Researcher: The target is a putative transposase, a YhgA-like domain-containing protein from Catenibacillus scindens.

Target sequence: MGMGAEFVILGLENQSHVHYAMPLRILLYDGLNYFKEYSQIAKNNKREKRISNTEFLSGFKKTDRLHPVFTIVAYYSEIPWDGPKCLKDIMLPMAPELECYFNDYSLNLLQICDTSSYIFHHPDVNAVFDLIHKVTELPIAEIEAIKKTLTL

Starting minibinder: GSTVIVEDEDGNIIELNFPGGSTAEIWISAISITILLVILDNQLKVKKKKKKKEDKDETFYYKLKYKN

The two are predicted to dock like this:
Amino acid sequence: MGMGAEFVILGLENQSHVHYAMPLRILLYDGLNYFKEYSQIAKNNKREKRISNTEFLSGFKKTDRLHPVFTIVAYYSEIPWDGPKCLKDIMLPMAPELECYFNDYSLNLLQICDTSSYIFHHPDVNAVFDLIHKVTELPIAEIEAIKKTLTL
Amino acid sequence: GSTVIVEDEDGNIIELNFPGGSTAEIWISAISITILLVILDNQLKVKKKKKKKEDKDETFYYKLKYKN
């Protein structure tokens, strides 16, 4: 609590096929989510008149912070993802001298049908990811039963 | 016990209750279960052939709030 945010924002993008501009798309949506929070904070600061002259342009106080967004791309196809994994993957070649100034944006890609070994320390997390990797093979009734168990 | 409140963009709420564990363990479990729930929902839509334009390449955001 005192060392971090009281909540986090989890983004989830579901993909049945490879999207060859996915890093750009996630950058855009994450950016829109951050801007939504910023706009509300700036609106509240103006309404409550808690803005110094130096903070006026942005409406954002020196001490204001945003809640972090963690977005995962869930990919359901059995065909391995052959698309970009970061924004740099869809850029034209850069002069090597300029590469250090480029700000990249990487995907958190979860390939549902990829059973590559994941070992988590917590047994509940392992069980969850085991289910995730089987989800495309589960019948509707089993999926509904699992959902009810998880939300009890 | 500890609780993590999961809220979607429409204001729907799911309460995840944990009998014990460290703060870090509870966060990791809650995030993992939320991912599973969203994936299960997506698969239900696909298997029931209810996917529509609104399901096309859209990021959905969930607020996860820890309560002790």

Modeller: All structures and binding outcomes here are computed predictions, with no experimental affinity data behind them.

Researcher: The first trial is I35L, in the binder's helix, where isoleucine rests against the target's L12 and I72. What happens?

Modeller: Predicted affinity is lower, so the starting design remains the template. Leucine still reaches I72 but trades L12 for target L10, and binder N42 loses touch with target N14. The two side chains are equally large and hydrophobic, which suggests that this patch is sensitive to shape, preferring isoleucine's branch close to the backbone.

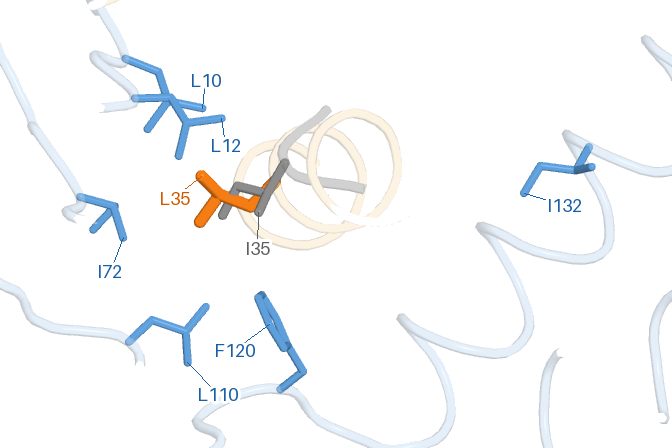
I35L near target L10, L12 and I72, with the old side chain in gray, the new one in orange and target residues in blue. Each close-up shows one of several predicted models, with close polar atoms joined by dashes; the text counts only contacts that most of the models share.

Researcher: What about I14V, on the binder's second strand? The isoleucine touches target T151.

Modeller: Predicted affinity is essentially unchanged, and the template stays. Valine keeps the T151 contact, although binder I35 slips away from target I72. A smaller branched side chain seems sufficient here.

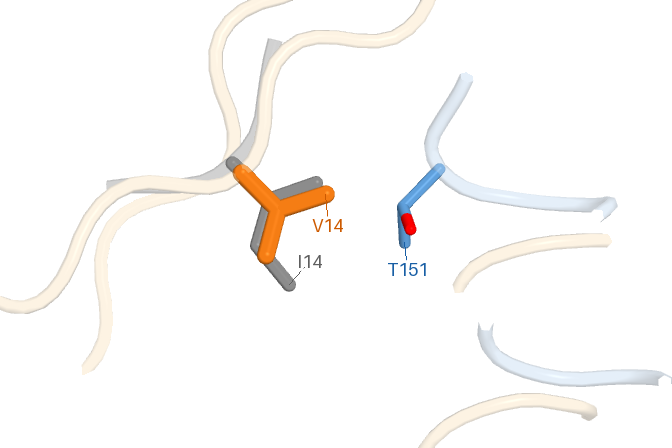
I14V beside target T151.

Researcher: Binder L36, in the helix, sits among the target's V128, L131, I132 and L150. How does L36Q fare?

Modeller: It is predicted to destabilize the complex greatly and is dropped. The binder shifts its pose, and glutamine touches target F120 in place of the old partners. Binder L37 and I39 also lose contacts. An amide would be poorly compensated for shedding water in such a hydrophobic pocket, which probably explains the rearrangement.

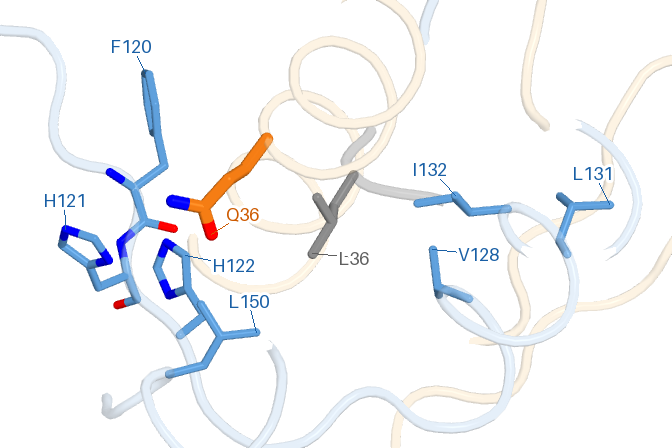
L36Q with target F120, V128, L131, I132 and L150.

Researcher: T59Y is on the binder's third strand. Threonine touches target G11 and Y29 and hydrogen-bonds to E13 through both backbone and side chain. What does tyrosine do?

Modeller: It lowers predicted affinity, leaving the template as it was. The ring lies against E13 and Y29, but both hydrogen bonds are gone, and binder Y61 loses its packing with Y29. Binder D57 and E58 form new hydrogen bonds nearby, apparently without making up the loss. The site probably suits a small hydroxyl side chain better than a bulky ring.

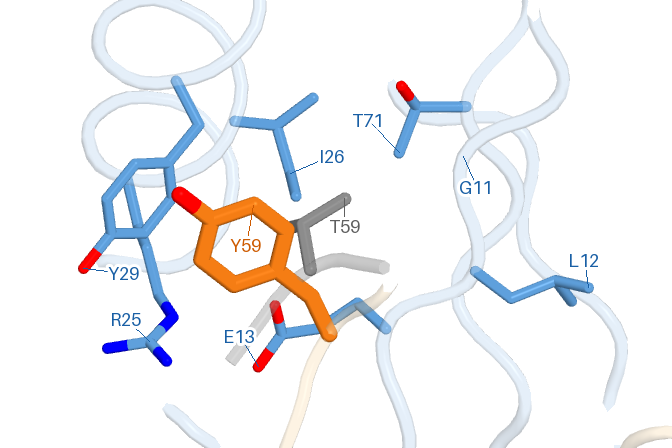
T59Y among target G11, E13, R25 and Y29.

Researcher: Back in the binder's helix, S32 touches target V128. What comes of S32E?

Modeller: This mutation is predicted to stabilize the complex, and it joins the template. Glutamate lies along target F120, H121 and V125, hydrogen-bonding to the backbone of H121 and H122 and to the H121 side chain. It likely helps by reaching polar groups on a loop too distant for serine. Binder I28 also gains a contact with H121, though a few contacts further along the helix are lost.

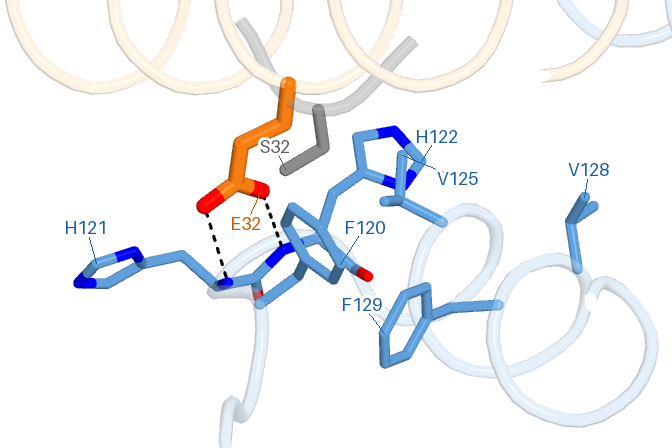
S32E with target F120, H121, H122, V125 and V128.

Researcher: And E54Q? That glutamate sits in a binder loop and only grazes target H17.

Modeller: There is no appreciable change in predicted affinity, and the mutation is not kept. Glutamine makes no lasting contact with the target, so the negative charge was probably contributing little.

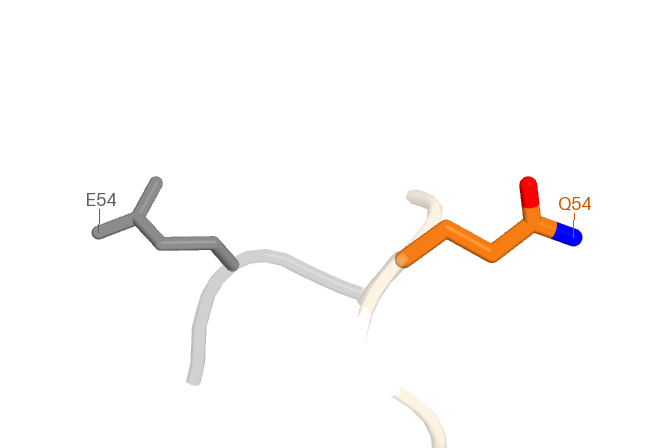
E54Q, with the old binder laid onto the new pose and no target residue close enough to draw.

Researcher: L64, on the binder's third strand, pairs its backbone with target V8 and leans its side chain on L10. What is the result of L64E?

Modeller: Predicted affinity is far lower, and the template keeps leucine. The variant cannot be placed reliably on the target, so its contacts are unknown. Plausibly, putting a charge beside hydrophobic L10 costs enough to unsettle the strand pairing.

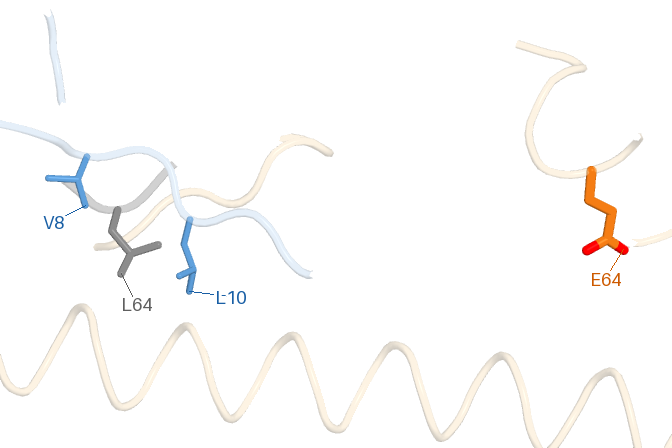
L64E near target V8 and L10, with the variant laid onto the earlier design's pose.

Researcher: The template's E32 lies against target F120, H121 and V125 and hydrogen-bonds to H121 and H122. How about E32L?

Modeller: A large destabilization of the complex is predicted, so glutamate stays. Leucine touches target F129 instead and cannot make those hydrogen bonds, while binder I28 loses H121. With the serine comparison, this suggests that glutamate's advantage lies in polar contacts with the loop, which added hydrophobic bulk does not replace.

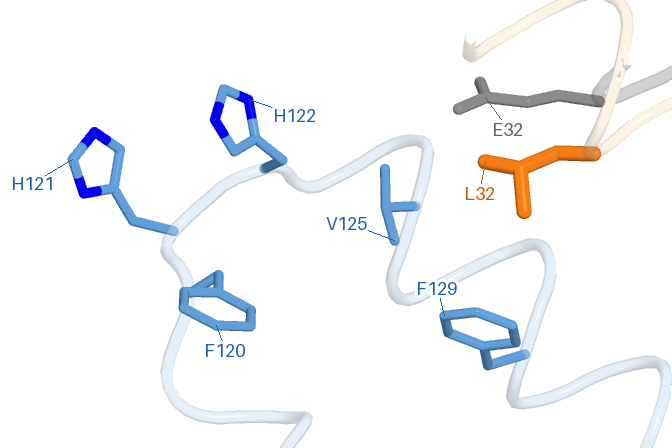
E32L with target F120, H121, H122, V125 and F129.

Researcher: K47, in the binder's helix, hydrogen-bonds to the backbone of target T136 and L138 and touches P139, I140 and I143. What does K47N do?

Modeller: Predicted affinity holds about level, and the template is unchanged. Asparagine retains only the I140 contact, so the contacts alone don't explain the result. Perhaps hydrogen bonds from a flexible lysine gain little over those it could make with water.

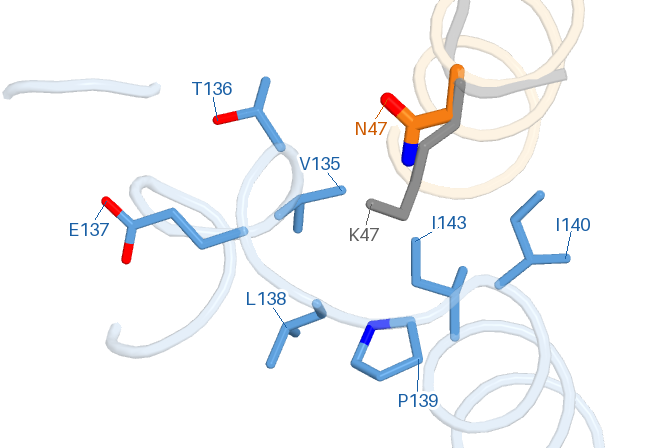
K47N near target T136, L138, P139, I140 and I143.

Researcher: What about L64T, replacing the binder leucine that pairs with target V8 and touches L10?

Modeller: The complex is predicted to be much less stable, so this is discarded. Threonine preserves the backbone pairing and adds a hydrogen bond to V8's backbone, but it no longer reaches L10. Binder K63 also loses target I9. Since both polar replacements do badly, hydrophobic cover for L10 appears to be what this position needs.

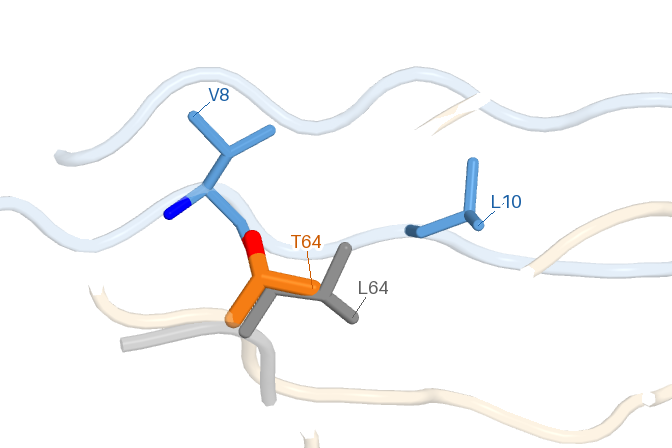
L64T beside target V8 and L10.

Researcher: On the same strand, binder F60 pairs its backbone with target L12. How does F60M compare?

Modeller: Its predicted affinity is lower, and phenylalanine is retained. Methionine makes the same backbone bond, while neighbouring binder T59 loses its packing against target E13. The ring may help hold the strand in shape, but the contacts give no firm explanation.

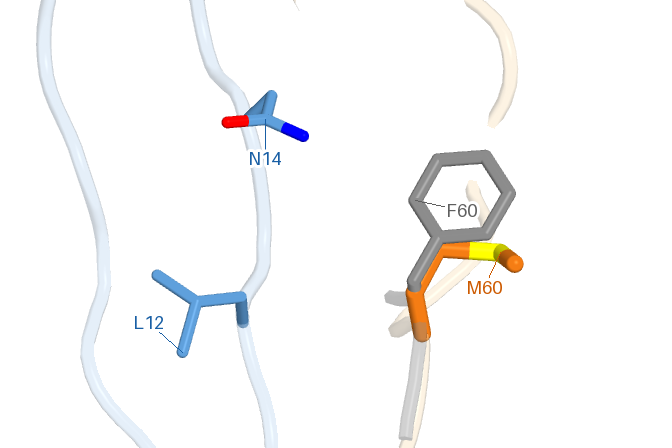
F60M near target L12 and N14.

Researcher: Further along, binder Y66 makes a backbone hydrogen bond with target E6. What follows from Y66F?

Modeller: Removing the hydroxyl is predicted to destabilize the complex, so tyrosine stays. Phenylalanine only brushes E6, and the backbone bond is lost. That end of the strand may sit less securely, though why a hydroxyl should affect it is unclear.

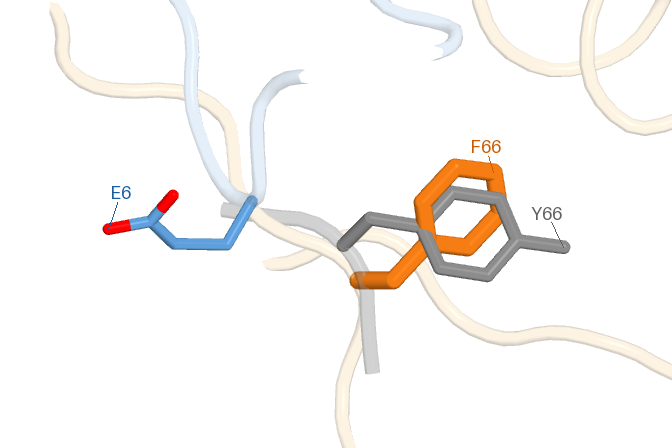
Y66F beside target E6.

Researcher: E54K reverses the charge of the binder loop residue that brushes target H17. What is the effect?

Modeller: Predicted affinity hardly moves, and the template stands. Like glutamine, lysine finds no stable partner on the target. Negative, neutral and positive side chains all fare alike, as expected of a position largely outside the interface.

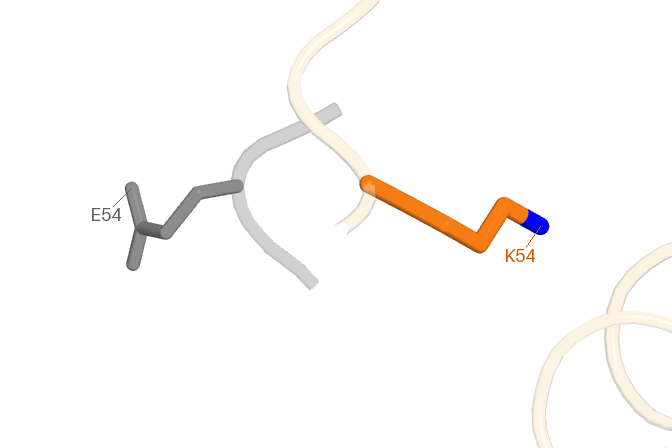
E54K, with the old binder laid onto the new pose and no target residue near enough to show.

Researcher: S29, early in the binder's helix, makes only glancing contact with target H122. And with S29P?

Modeller: Predicted affinity comes out lower, so serine remains. Proline sits more closely against H122, but binder Y62 loses its contact with target L12. Proline lacks the backbone hydrogen that a helix normally uses for bonding, so strain in the helix could outweigh the added contact.

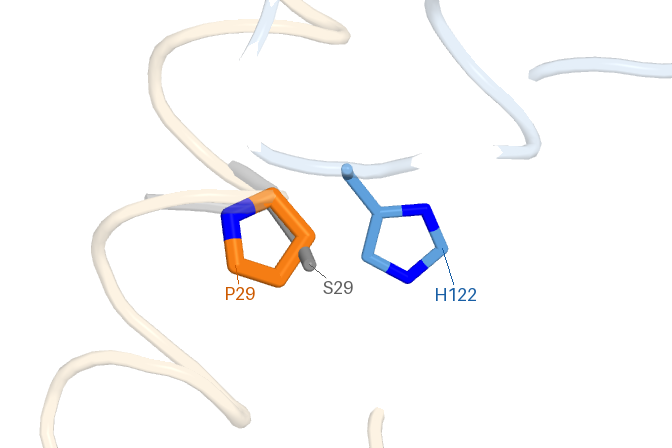
S29P beside target H122.

Researcher: Y66K puts a positive charge where the binder's tyrosine pairs with target E6. How does it fare?

Modeller: It is predicted to destabilize the complex and is not adopted. The backbone bond survives, but no salt bridge to E6 appears. Lysine keeps that bond and phenylalanine loses it, yet both fall behind, so the bond cannot be the whole explanation. Tyrosine may support the binder's own structure in a way these contacts don't reveal.

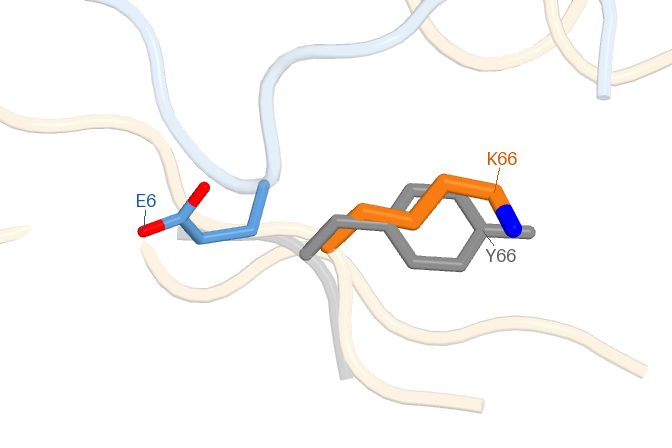
Y66K next to target E6.

Researcher: Binder Y62, also on the third strand, pairs its backbone with target L10 and rests against L12. What does Y62F bring?

Modeller: Predicted affinity is higher, and Y62F enters the template alongside S32E. Phenylalanine keeps both interactions, while binder I35 moves from L10 to L12. A ring without a hydroxyl probably suits these leucines better and may let the binder's helix and strand settle around them, although the contact changes are subtle.

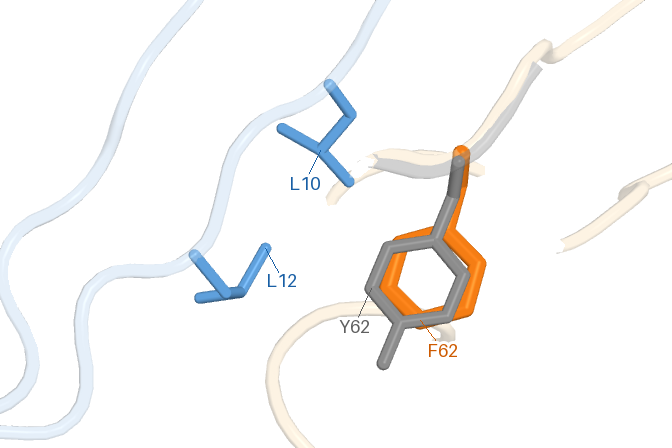
Y62F with target L10 and L12.

Researcher: In this template, binder I35 touches target L12 and I72. What happens with I35N?

Modeller: Predicted affinity is much lower, so isoleucine stays. Asparagine still reaches both residues, but it places a polar amide against hydrocarbon, and binder I14, W27 and Q43 each lose a contact. Given the smaller penalty for leucine, this site seems to need hydrophobicity first and the appropriate shape second.

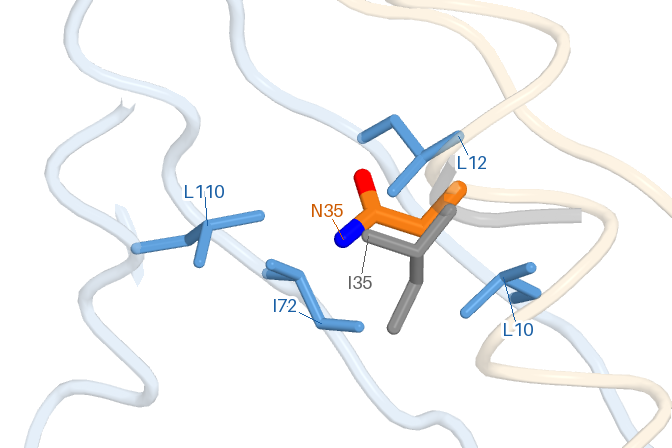
I35N among target L10, L12, I72 and L110.

Researcher: Which design is best overall?

Modeller: The one carrying S32E and Y62F. Its predicted affinity is far higher than the starting design's, and its interface is modelled with confidence.

Final sequence: GSTVIVEDEDGNIIELNFPGGSTAEIWISAIEITILLVILDNQLKVKKKKKKKEDKDETFYFKLKYKN

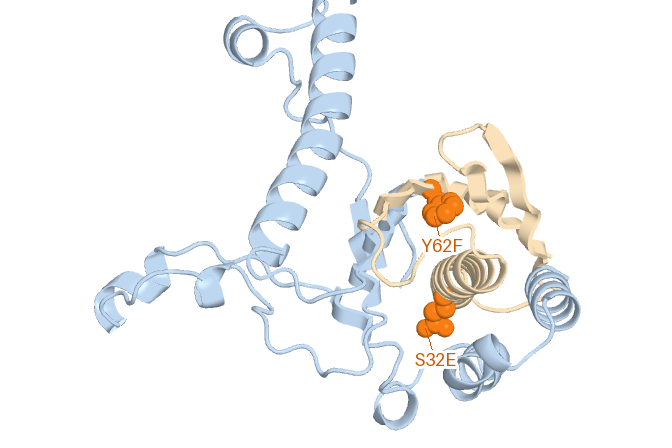
The final complex, with the target in pale blue, the binder in pale orange and side chains that differ from the start as orange spheres.

Researcher: What does this target want from a binder?

Modeller: The predictions favor a strand that pairs with the target's backbone from E6 to N14, beside a helix that covers the neighbouring hydrophobic surface. On the binder's strand, they favor phenylalanine at 62 and leucine at 64 against target L12 and L10, and a small hydrogen-bonding threonine at 59 beside target E13. Binder F60 and Y66 are worth keeping, for less clear reasons.

On the binder's helix, they favor isoleucine at 35 against target L12 and I72, leucine at 36 among target V128, I132 and L150, and glutamate at 32 to hydrogen-bond with target H121 and H122. Binder L37, I39, L40 and L44 extend the hydrophobic face, and D41 and K48 form salt bridges with target K147 and E144, though none of these is varied here.

Binder positions 14, 47 and 54 tolerate the substitutions tried. The predictions argue most strongly against polar side chains at 35, 36 and 64 and against leucine at 32, and also disfavor a bulky ring at 59 and proline at 29.